Mutational analysis of an antibody Fv designed against an OmpA-like domain

The target was an OmpA-like domain-containing protein from Pseudomonadota, possibly represented by a single domain. The site comprised an exposed β-strand and its neighbouring helices and loops. All structures and binding effects described here were computed rather than measured.

Target sequence: MTPTGRTRIDNTLAELKSSGIRLRSISIVGHTDPIGSLEFNQRLSVARANSVRDYLVAQGVPANIIQTEGRGPSELKVTEADCRAQGKAKNRTALIACYEPNRRVDIRAAGEQGG

Starting Fv: VH: QVQLVQSGAEVKKPGSSVKVSCKASGGISRFSGIGWVRQAPGQGLEWVGSVSLSDGTANYARKFQGRVTITADKSSNIAYMELTSLRFEDTAVYYCARLPPVIEITVPYPPPGYIAVWGQGTTVTVSS VL: QSALTQPPSASGSPGQSVTISCTGTYNDPGFGNYVSWYQQHAGKVPKLMIFEGDQRASGVPDRFSGSKSGNTASLTVSGLQAEDEADYYCSSFDINREVDVFGGGTKLTVL

Folding the sequences together gives this model.
């Protein structure tokens, strides 16, 4: 997990605590870019989601409200067509860079707050 | 305690626009959203749309798509609903409501790596 | 033990072809799409030959090729030359360990 991702999680958890928000459910979905085999990417996306879950648990989030899933490359933010339209698919290195938004874990949580 | 205060009543002609404000005060979180619901005379409640206070993302009920714009000013905690091309059937009471907090985080990952550039190496010898 | 299995040695005569295999410790589907191959002459630093399974690094002759079949990556050296005598290492991401790993290396001898 990158320092950027760790920082985003840490800052958000601190803000939730200071805001008095209690987390009720958390969905963690791993994603990949479309490079490589579907089967490898499916397993990678699951591993990514589980790594993020483990980090949240280490930070004190109850494991029983967390669900993880891997979706491989099935939900791309940026497609090859998008990259070609932007002139960012001229070679494999450029395409891999263009695919950066696809390589992610999405965390969606539902909370509750008094008042 | 959270309190929502809306702008005052309006009288509009067909074809015009209305913009209603909703100011949130108290302990409203940026993770919360503001939803808009209307109720025509003698009718039930009808969902109009919502906006996230975290990133300004709006969602609209299909019936209003293209005529409604819902925005938020995160610095002041004011949400706005603007409805254009008004018709007689738009006569209603328009309510704002606080939505439960929703948290979204994206954790980025690097591409697969390889080593194109190497240092020359440093020999370390351990001897007695 | 290395997490990637390579034969400890391989040999061929000038002009022939030699293939070096690289297999994960576990049968991992999709293995080989992110495999890199490195050449190391005695006393020299490693040199990237193949990346992402089958892409030749800049300046690498086209007689070096990478391929994959199922869970095994292969480096093929065709038109074997005396200067190809070196150690060859594969590298790949190990999902189970969540890190990149190297193979044990293959000593290629040109007869």
């Amino acid at each position: 997990m990158t320092p950027t991702g760790r920082t985003r999680i840490d800052n958000t958890l601190a803000e939730l605590k200071s805001s008095g928000i209690r987390l009720r459910s958390i969905s963690i979905v791993g994603h990949t870019d479309p490079i490589g085999s579907l089967e490898f990417n499916q397993r990678l996306s699951v591993a990514r989601a589980n790594s993020v879950r483990d980090y949240l648990v280490a930070q004190g989030v109850p494991a029983n409200i967390i669900q993880t899933e891997g979706r491989g490359p099935s939900e791309l933010k940026v497609t090859e067509a998008d990259c070609r339209a932007q002139g960012k698919a001229k070679n494999r290195t450029a395409l891999i860079a263009c695919y950066e938004p696809n390589r992610r874990v999405d965390i969606r949580a539902a909370g509750e707050q008094g008042g | 305690q959270v309190q929502l205060v809306q702008s005052g009543a309006e009288v509009k002609k067909p074809g015009s626009s209305v913009k209603v404000s909703c100011k949130a005060s108290g302990g409203i979180s940026r993770f919360s959203g503001i939803g808009w619901v209307r109720q025509a005379p003698g009718q039930g409640l009808e969902w109009v749309g919502s906006v996230s206070l975290s990133d300004g993302t709006a969602n609209y009920a299909r019936k209003f798509q293209g005529r409604v714009t819902i925005t938020a000013d995160k610095s002041s905690n004011i949400a706005y609903m603007e409805l254009t091309s008004l018709r007689f059937e738009d006569t209603a009471v328009y309510y704002c409501a606080r939505l439960p907090p929703v948290i979204e985080i994206t954790v980025p990952y690097p591409p697969p790596g390889y080593i194109a550039v190497w240092g020359q190496g440093t020999t370390v010898t351990v001897s007695s | 033990q290395s997490a990637l299995t390579q034969p400890p040695s391989a040999s061929g005569s000038p002009g022939q072809s030699v293939t070096i295999s690289c297999t994960g410790t576990y049968n991992d589907p999709g293995f080989g799409n992110y495999v890199s191959w490195y050449q190391q002459h005695a006393g020299k630093v490693p040199k990237l030959m193949i990346f992402e399974g089958d892409q030749r690094a800049s300046g690498v002759p086209d007689r070096f090729s990478g391929s994959k079949s199922g869970n095994t990556a292969s480096l093929t050296v065709s038109g074997l030359q005396a200067e190809d005598e070196a150690d060859y290492y594969c590298s790949s991401f190990d999902i189970n360990r969540e890190v990149d790993v190297f193979g044990g290396g293959t000593k290629l001898t040109v007869l």

Binder residues are marked HC (heavy chain) or LC (light chain), and numbering is sequential along each chain. In the starting model, HC residues 101 to 109 of CDR-H3 paired through their backbone with target residues 103 to 111, with CDR-H1 and the LC loops alongside. Each mutant was made from, and compared with, the current lead, initially the starting Fv.

The first mutant was HC p.Ser29Asn/p.Ser32Pro/LC p.Tyr34His. Both serines had grazed target Gln113, and the tyrosine had rested on target Phe40. This mutant was a poorer predicted binder and was not kept. No reliable bound arrangement emerged, so contacts could not explain the loss.

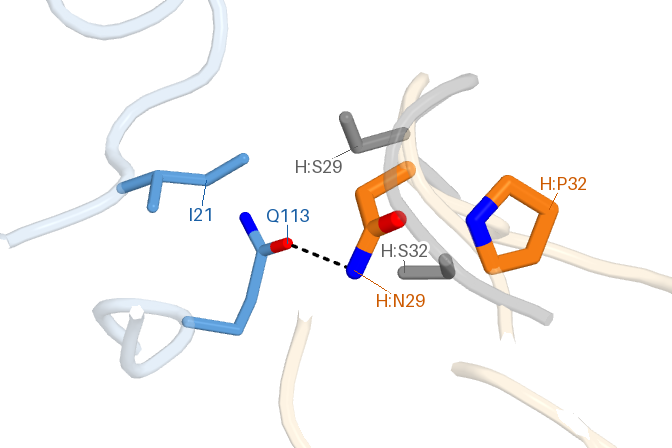
HC p.Ser29Asn/p.Ser32Pro near target Ile21 and Gln113, with old side chains gray, new ones orange and target residues blue. The close-ups each come from a single predicted structure, whose polar contacts are dashed; the description keeps to bonds found in a majority of the models.

In HC p.Val102Gln/LC p.Tyr34Met/p.Glu98Thr, the valine had lain against target Arg108 and the tyrosine against target Phe40, while the glutamate had just reached target Ser51. Predicted binding was essentially unchanged, and the starting Fv remained the current lead. HC Gln102 and LC Thr98 made only marginal contacts. LC Met34 still met target Phe40, suggesting that another hydrophobic side chain could stand in for the ring.

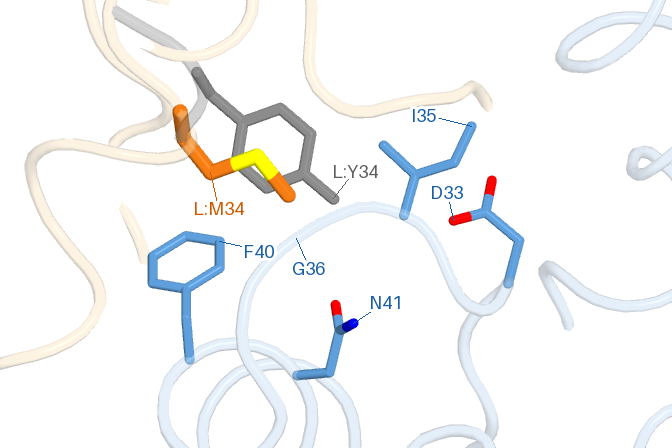
LC p.Tyr34Met beside target Ile35, Gly36 and Phe40.

HC p.Val107Ile/LC p.Tyr34Phe altered a valine that had touched target Met1 and Ile9, and the tyrosine on target Phe40. The pair was predicted to strengthen binding, and this mutant became the current lead. HC Ile107 kept the backbone hydrogen bond to target Val105 and fitted among target Gly5, Ile9, Val52 and Ile107. LC Phe34 contacted target Gly36 as well as Phe40. An extra carbon probably filled the hydrophobic space between helices and strand, and losing a hydroxyl may have suited the nonpolar patch, but neither mutation was tested alone.

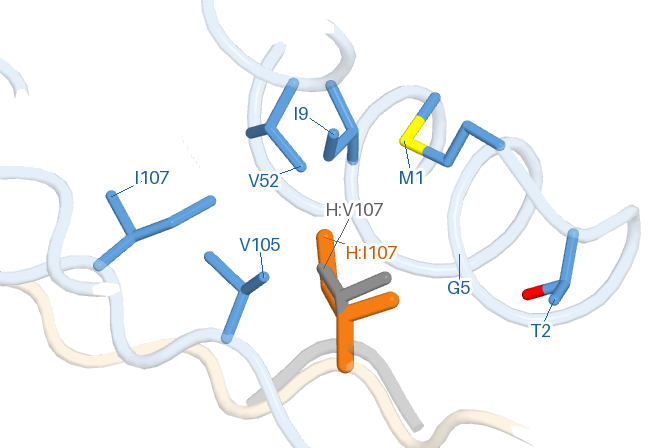
HC p.Val107Ile among target Met1, Gly5, Ile9, Val52 and Ile107.

Next came HC p.Ser29Arg/p.Ile105Leu/LC p.Phe34Ile. The serine had brushed target Ser19, Ile21 and Gln113, the isoleucine had met target Thr12 and Ile107, and the phenylalanine had covered target Gly36 and Phe40. The mutant was predicted to bind far worse and was dropped. HC Arg29 found no stable partner, HC Leu105 exchanged target Thr12 for Arg8 and Ile9, and LC Ile34 lacked the contact with target Gly36. CDR-H3 also lost packing against target Thr2 and Thr4. Side-chain shape may therefore have mattered even where hydrophobicity was conserved.

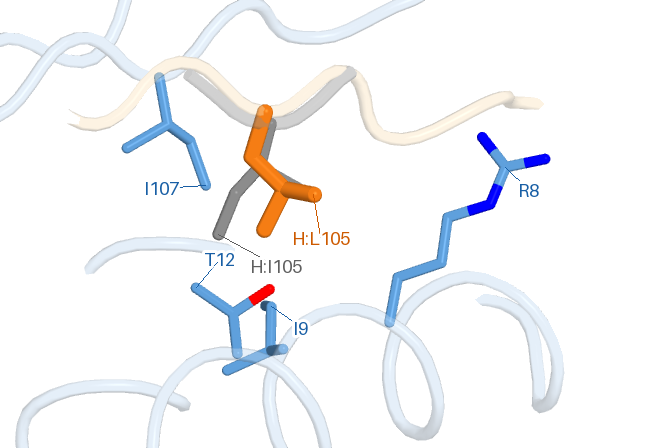
HC p.Ile105Leu with target Arg8, Ile9, Thr12 and Ile107.

HC p.Pro101Ile/LC p.Tyr26Thr/p.Ile95Gln replaced a proline seated on target Ile21, Gly111 and Glu112, a tyrosine grazing target Arg43, and an isoleucine against target Phe40, Arg43 and Leu44. These mutations were expected to hurt and were not carried forward. HC Ile101 preserved the proline's contacts and added target Gln113, while LC Thr26 made no lasting contact. LC Gln95 retained only target Arg43, so lost hydrophobic packing on target Phe40 and Leu44 was a plausible cause.

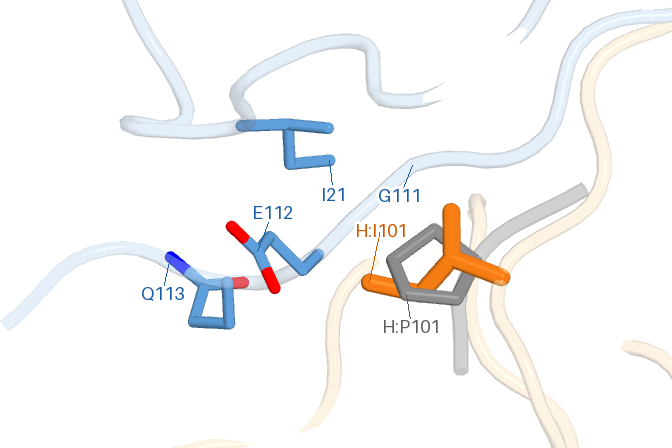
HC p.Pro101Ile against target Ile21, Gly111, Glu112 and Gln113.

In HC p.Gly27Pro/p.Pro101Lys, the same proline changed together with a glycine whose backbone had hydrogen-bonded to target Gln113. The result was a far poorer predicted binder, and the current lead stood. The complex could not be modelled with confidence. Proline may have constrained CDR-H1, or lysine may have brought an unfavorable charge beside target Ile21.

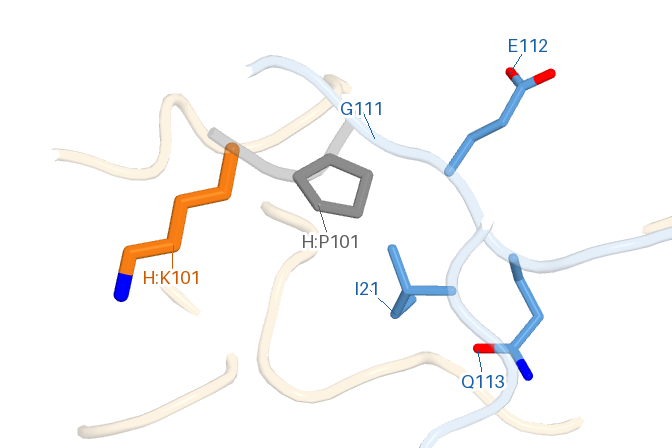
HC p.Pro101Lys near target Ile21, Gly111, Glu112 and Gln113.

HC p.Ser32Ala/p.Arg98Leu/p.Ile105Trp changed two residues lightly touching target Gln113 and the isoleucine against target Thr12 and Ile107. The combination was predicted to weaken binding greatly and was set aside. No dependable placement was obtained. Tryptophan may have been too bulky for the space between helix and strand, although the other mutations could also have disturbed the loops.

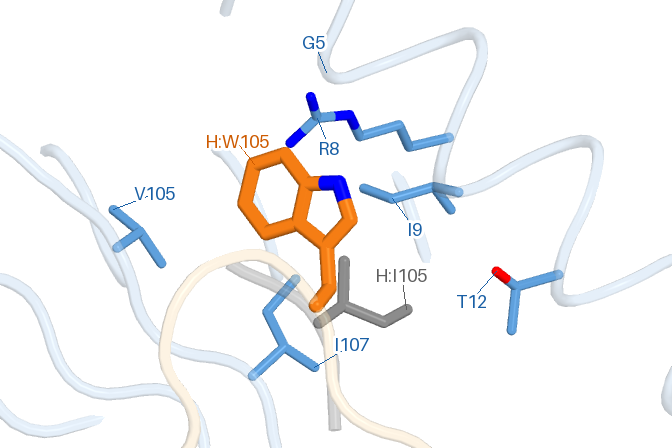
HC p.Ile105Trp among target Arg8, Ile9, Thr12 and Ile107.

In HC p.Pro110Met/LC p.Phe34Ser/p.Glu98Leu, the proline had skimmed target Thr2, Arg48 and Arg103, the phenylalanine had covered target Gly36 and Phe40, and the glutamate had grazed target Ala47 and Ser51. Predicted to bind far worse, the mutant was discarded. Its contacts could not be assigned reliably. Serine would offer little surface to target Phe40, and removing the proline might have loosened CDR-H3.

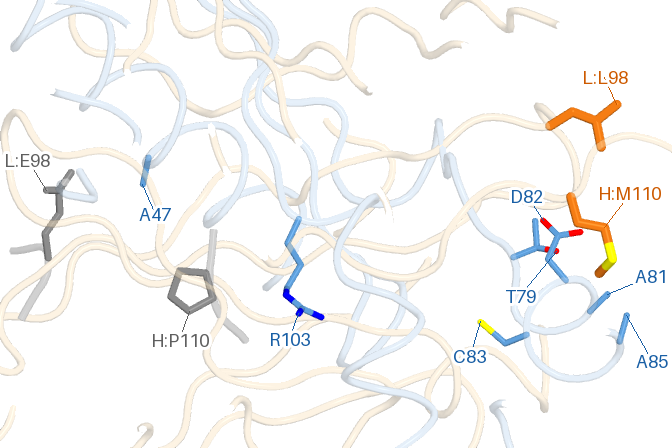
HC p.Pro110Met/LC p.Glu98Leu laid onto the earlier design's pose, with target residues including Ala47, Asp82 and Arg103.

HC p.Gly27Thr/p.Ser29Gln/p.Pro100Asn involved the glycine bonded to target Gln113, the serine near target Ser19, Ile21 and Gln113, and a proline just reaching target Gly111. The set was expected to hurt considerably and was not retained. HC Gln29 packed against all three of the serine's neighbours and hydrogen-bonded to target Ser19, but HC Thr27 lost the glycine's bond and HC Asn100 stayed peripheral. The backbone preferences of glycine and proline may have been worth more than the added contacts.

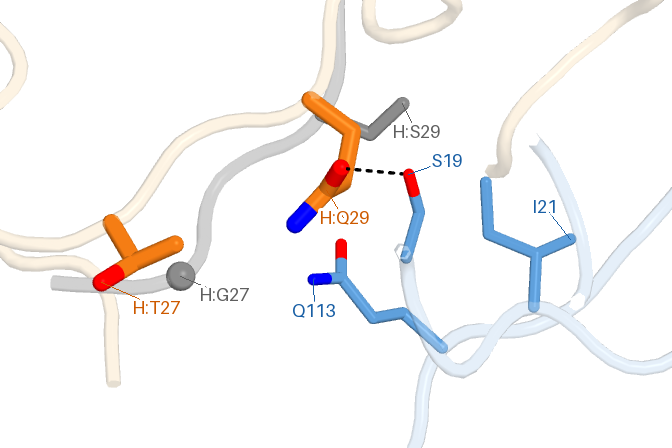
HC p.Gly27Thr/p.Ser29Gln beside target Ser19, Ile21 and Gln113.

The next mutant was HC p.Pro101Tyr/p.Ile103Leu/LC p.Asn33Leu. The proline had met target Ile21, Gly111 and Glu112, the isoleucine had met target Leu16 and Ala109, and the asparagine had touched target Gly36 and hydrogen-bonded to target Ser37. This was a far poorer predicted binder, leaving the current lead in place. Without a trustworthy complex, the cause remained uncertain, though two strand-pairing residues had changed and LC Leu33 could form no side-chain hydrogen bond.

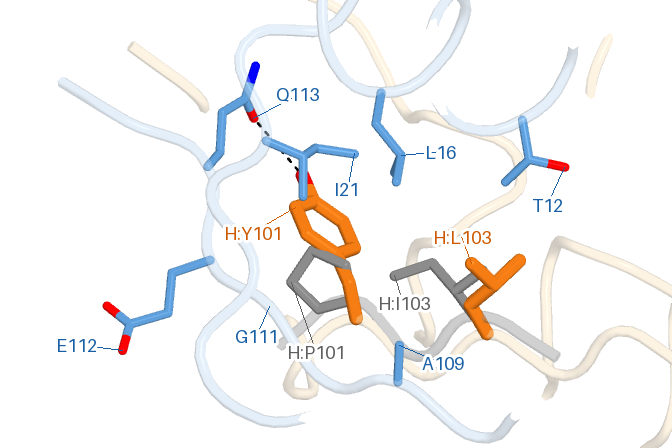
HC p.Pro101Tyr/p.Ile103Leu with target Leu16, Ile21, Ala109 and Gly111.

HC p.Gly27Tyr/p.Phe31Met replaced the glycine bonded to target Gln113 and a phenylalanine resting on target Glu15, Leu16 and Ile21. It was predicted to bind worse and was not adopted. HC Tyr27 bonded to target Ser19 instead, HC Met31 kept the same partners, and the LC gained some packing. The contacts did not readily explain the decline, although flexible methionine may have fitted less snugly than a ring.

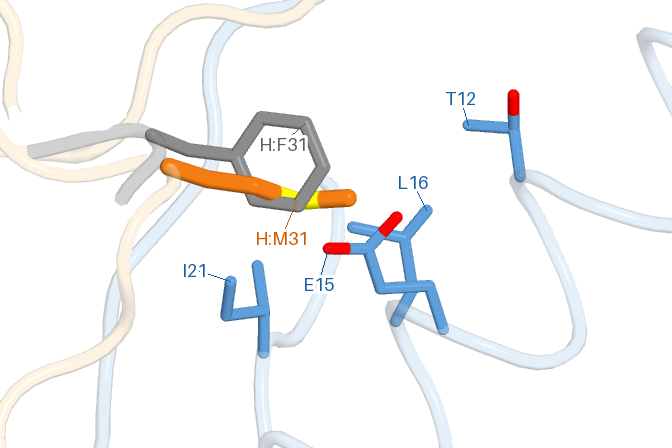
HC p.Phe31Met against target Thr12, Glu15, Leu16 and Ile21.

In HC p.Ser29Asn/p.Ile103Leu/LC p.Asn27Tyr, the serine had brushed target Ser19, Ile21 and Gln113, the isoleucine had lain on target Leu16 and Ala109, and the asparagine had lacked a stable partner. The mutations were predicted to weaken binding and were dropped. HC Asn29 hydrogen-bonded to target Gln113, HC Leu103 kept the isoleucine's contacts, and LC Tyr27 stayed unengaged. However, HC Ile107 lost contact with target Val52. Leucine, which favors strands less than isoleucine does, may have subtly shifted CDR-H3.

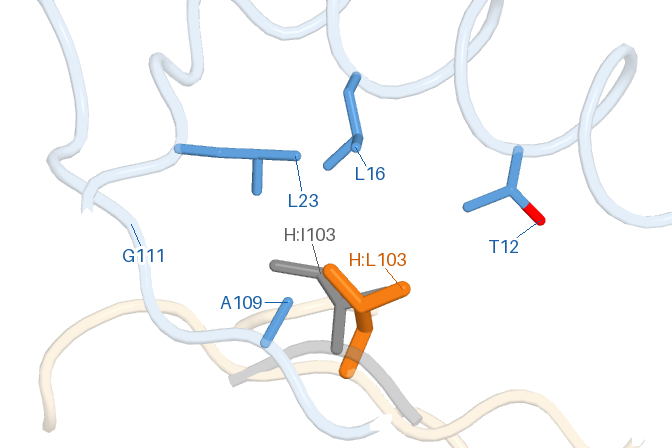
HC p.Ile103Leu among target Thr12, Leu16, Leu23 and Ala109.

HC p.Tyr114Arg/LC p.Gly30Pro/p.Asn33Asp changed a tyrosine with no persistent target contact, a glycine skimming target Ser37, Glu39 and Phe40, and the asparagine at target Gly36 and Ser37. The mutant was a better predicted binder and became the current lead. HC Arg114 hydrogen-bonded to target Thr93, and LC Pro30 settled against target Glu39 and Phe40. LC Asp33 kept the earlier contacts and added a bond to the backbone of target Ser37. Elsewhere, LC Phe34 reached target Ile35, and the backbone of HC Pro108 bonded to target Thr2. Proline may have stiffened CDR-L1 while aspartate supplied a strong hydrogen-bond acceptor, but the contributions of the three mutations were not separated.

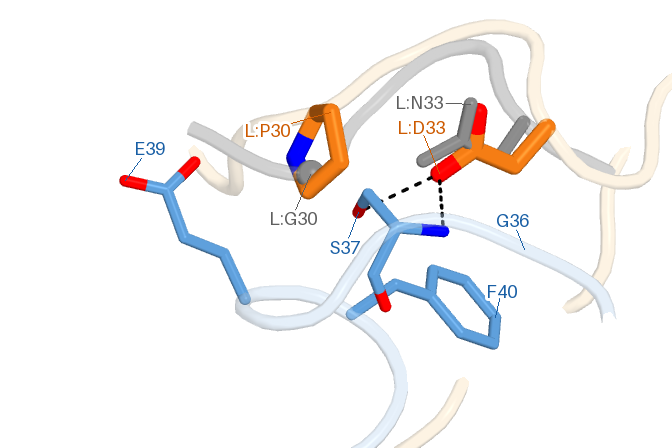
LC p.Gly30Pro/p.Asn33Asp beside target Gly36, Ser37, Glu39 and Phe40.

In HC p.Tyr109Gly/LC p.Tyr26His/p.Phe93Leu, the HC tyrosine had lain against target Arg48, Arg103, Arg104 and Val105, with backbone bonds to target Arg103. The LC tyrosine had made no lasting contact, and the phenylalanine had grazed target Phe40 and Leu44. The mutant was predicted to bind far worse and was not kept. No credible bound structure resulted. Glycine probably left a cavity and made the paired strand more flexible, although the LC mutations may have contributed.

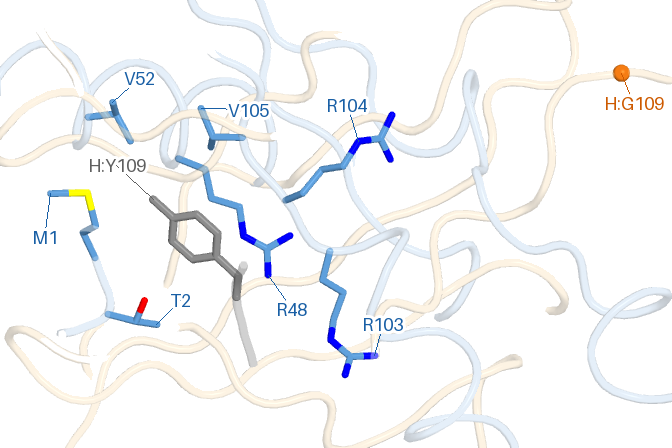
HC p.Tyr109Gly laid onto the earlier design's pose, near target Arg48, Arg103, Arg104 and Val105.

HC p.Tyr109Phe/LC p.Glu98Asp altered the same HC tyrosine and a glutamate that had hydrogen-bonded to the backbone of target Met1. The pair was expected to make little difference, and the current lead was retained. HC Phe109 kept the tyrosine's contacts and added target Met1 and Val52. The shorter LC Asp98 lost its hydrogen bond, as did HC Pro108 with target Thr2. The tyrosine hydroxyl thus appeared dispensable, though gains and losses may have cancelled.

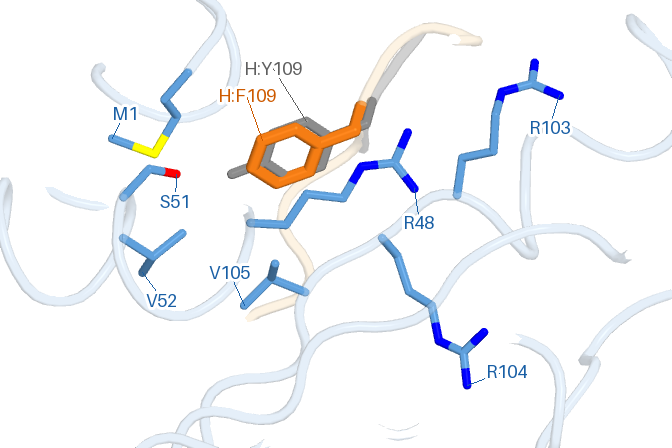
HC p.Tyr109Phe among target Met1, Arg48, Val52, Arg103 and Val105.

The best design overall carried HC p.Val107Ile/p.Tyr114Arg/LC p.Gly30Pro/p.Asn33Asp/p.Tyr34Phe. It was a far better predicted binder than the starting Fv, and its interface was modelled with moderate confidence.

Final Fv: VH: QVQLVQSGAEVKKPGSSVKVSCKASGGISRFSGIGWVRQAPGQGLEWVGSVSLSDGTANYARKFQGRVTITADKSSNIAYMELTSLRFEDTAVYYCARLPPVIEITIPYPPPGRIAVWGQGTTVTVSS VL: QSALTQPPSASGSPGQSVTISCTGTYNDPPFGDFVSWYQQHAGKVPKLMIFEGDQRASGVPDRFSGSKSGNTASLTVSGLQAEDEADYYCSSFDINREVDVFGGGTKLTVL

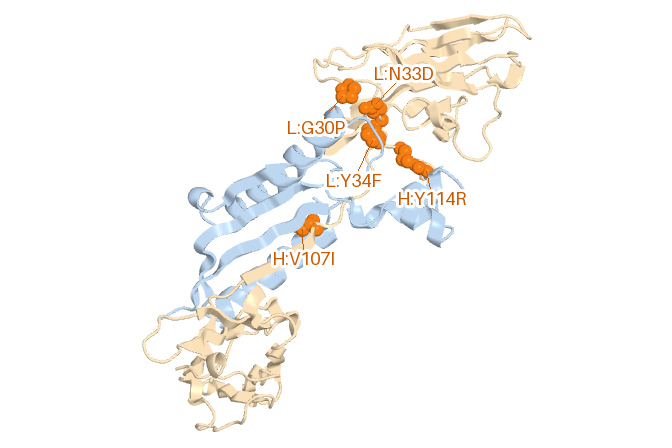
The whole final complex, with the target pale blue, the binder pale orange and side chains that differ from the start as orange spheres.

Taken together, the predictions favored a CDR-H3 that paired with the target's strand and presented closely fitting nonpolar side chains at alternate positions: proline at HC 101, isoleucine at HC 103, 105 and 107, and an aromatic ring at HC 109. HC Phe31 extended this surface over target Leu16 and Ile21, while LC Pro30, Phe34 and Ile95 surrounded target Phe40. Polar contacts flanked these patches, with LC Asp33 at target Ser37 and HC Arg114 at target Thr93. Salt bridges from HC Arg30, HC Glu104 and LC Glu52 to target Glu15, Arg108 and Arg92, respectively, were present but never probed.

The predictions disfavored mutants that replaced HC Gly27, Ser29 or Pro101, put leucine at HC 103 or 105 or tryptophan at HC 105, cut HC 109 or LC 34 down to a small residue, or made LC 95 polar. Because the mutations always came in combinations, each preference remained an inference. The favored designs preserved the paired strand, filled the adjacent hydrophobic space modestly and added hydrogen bonds at the rim without giving up existing ones.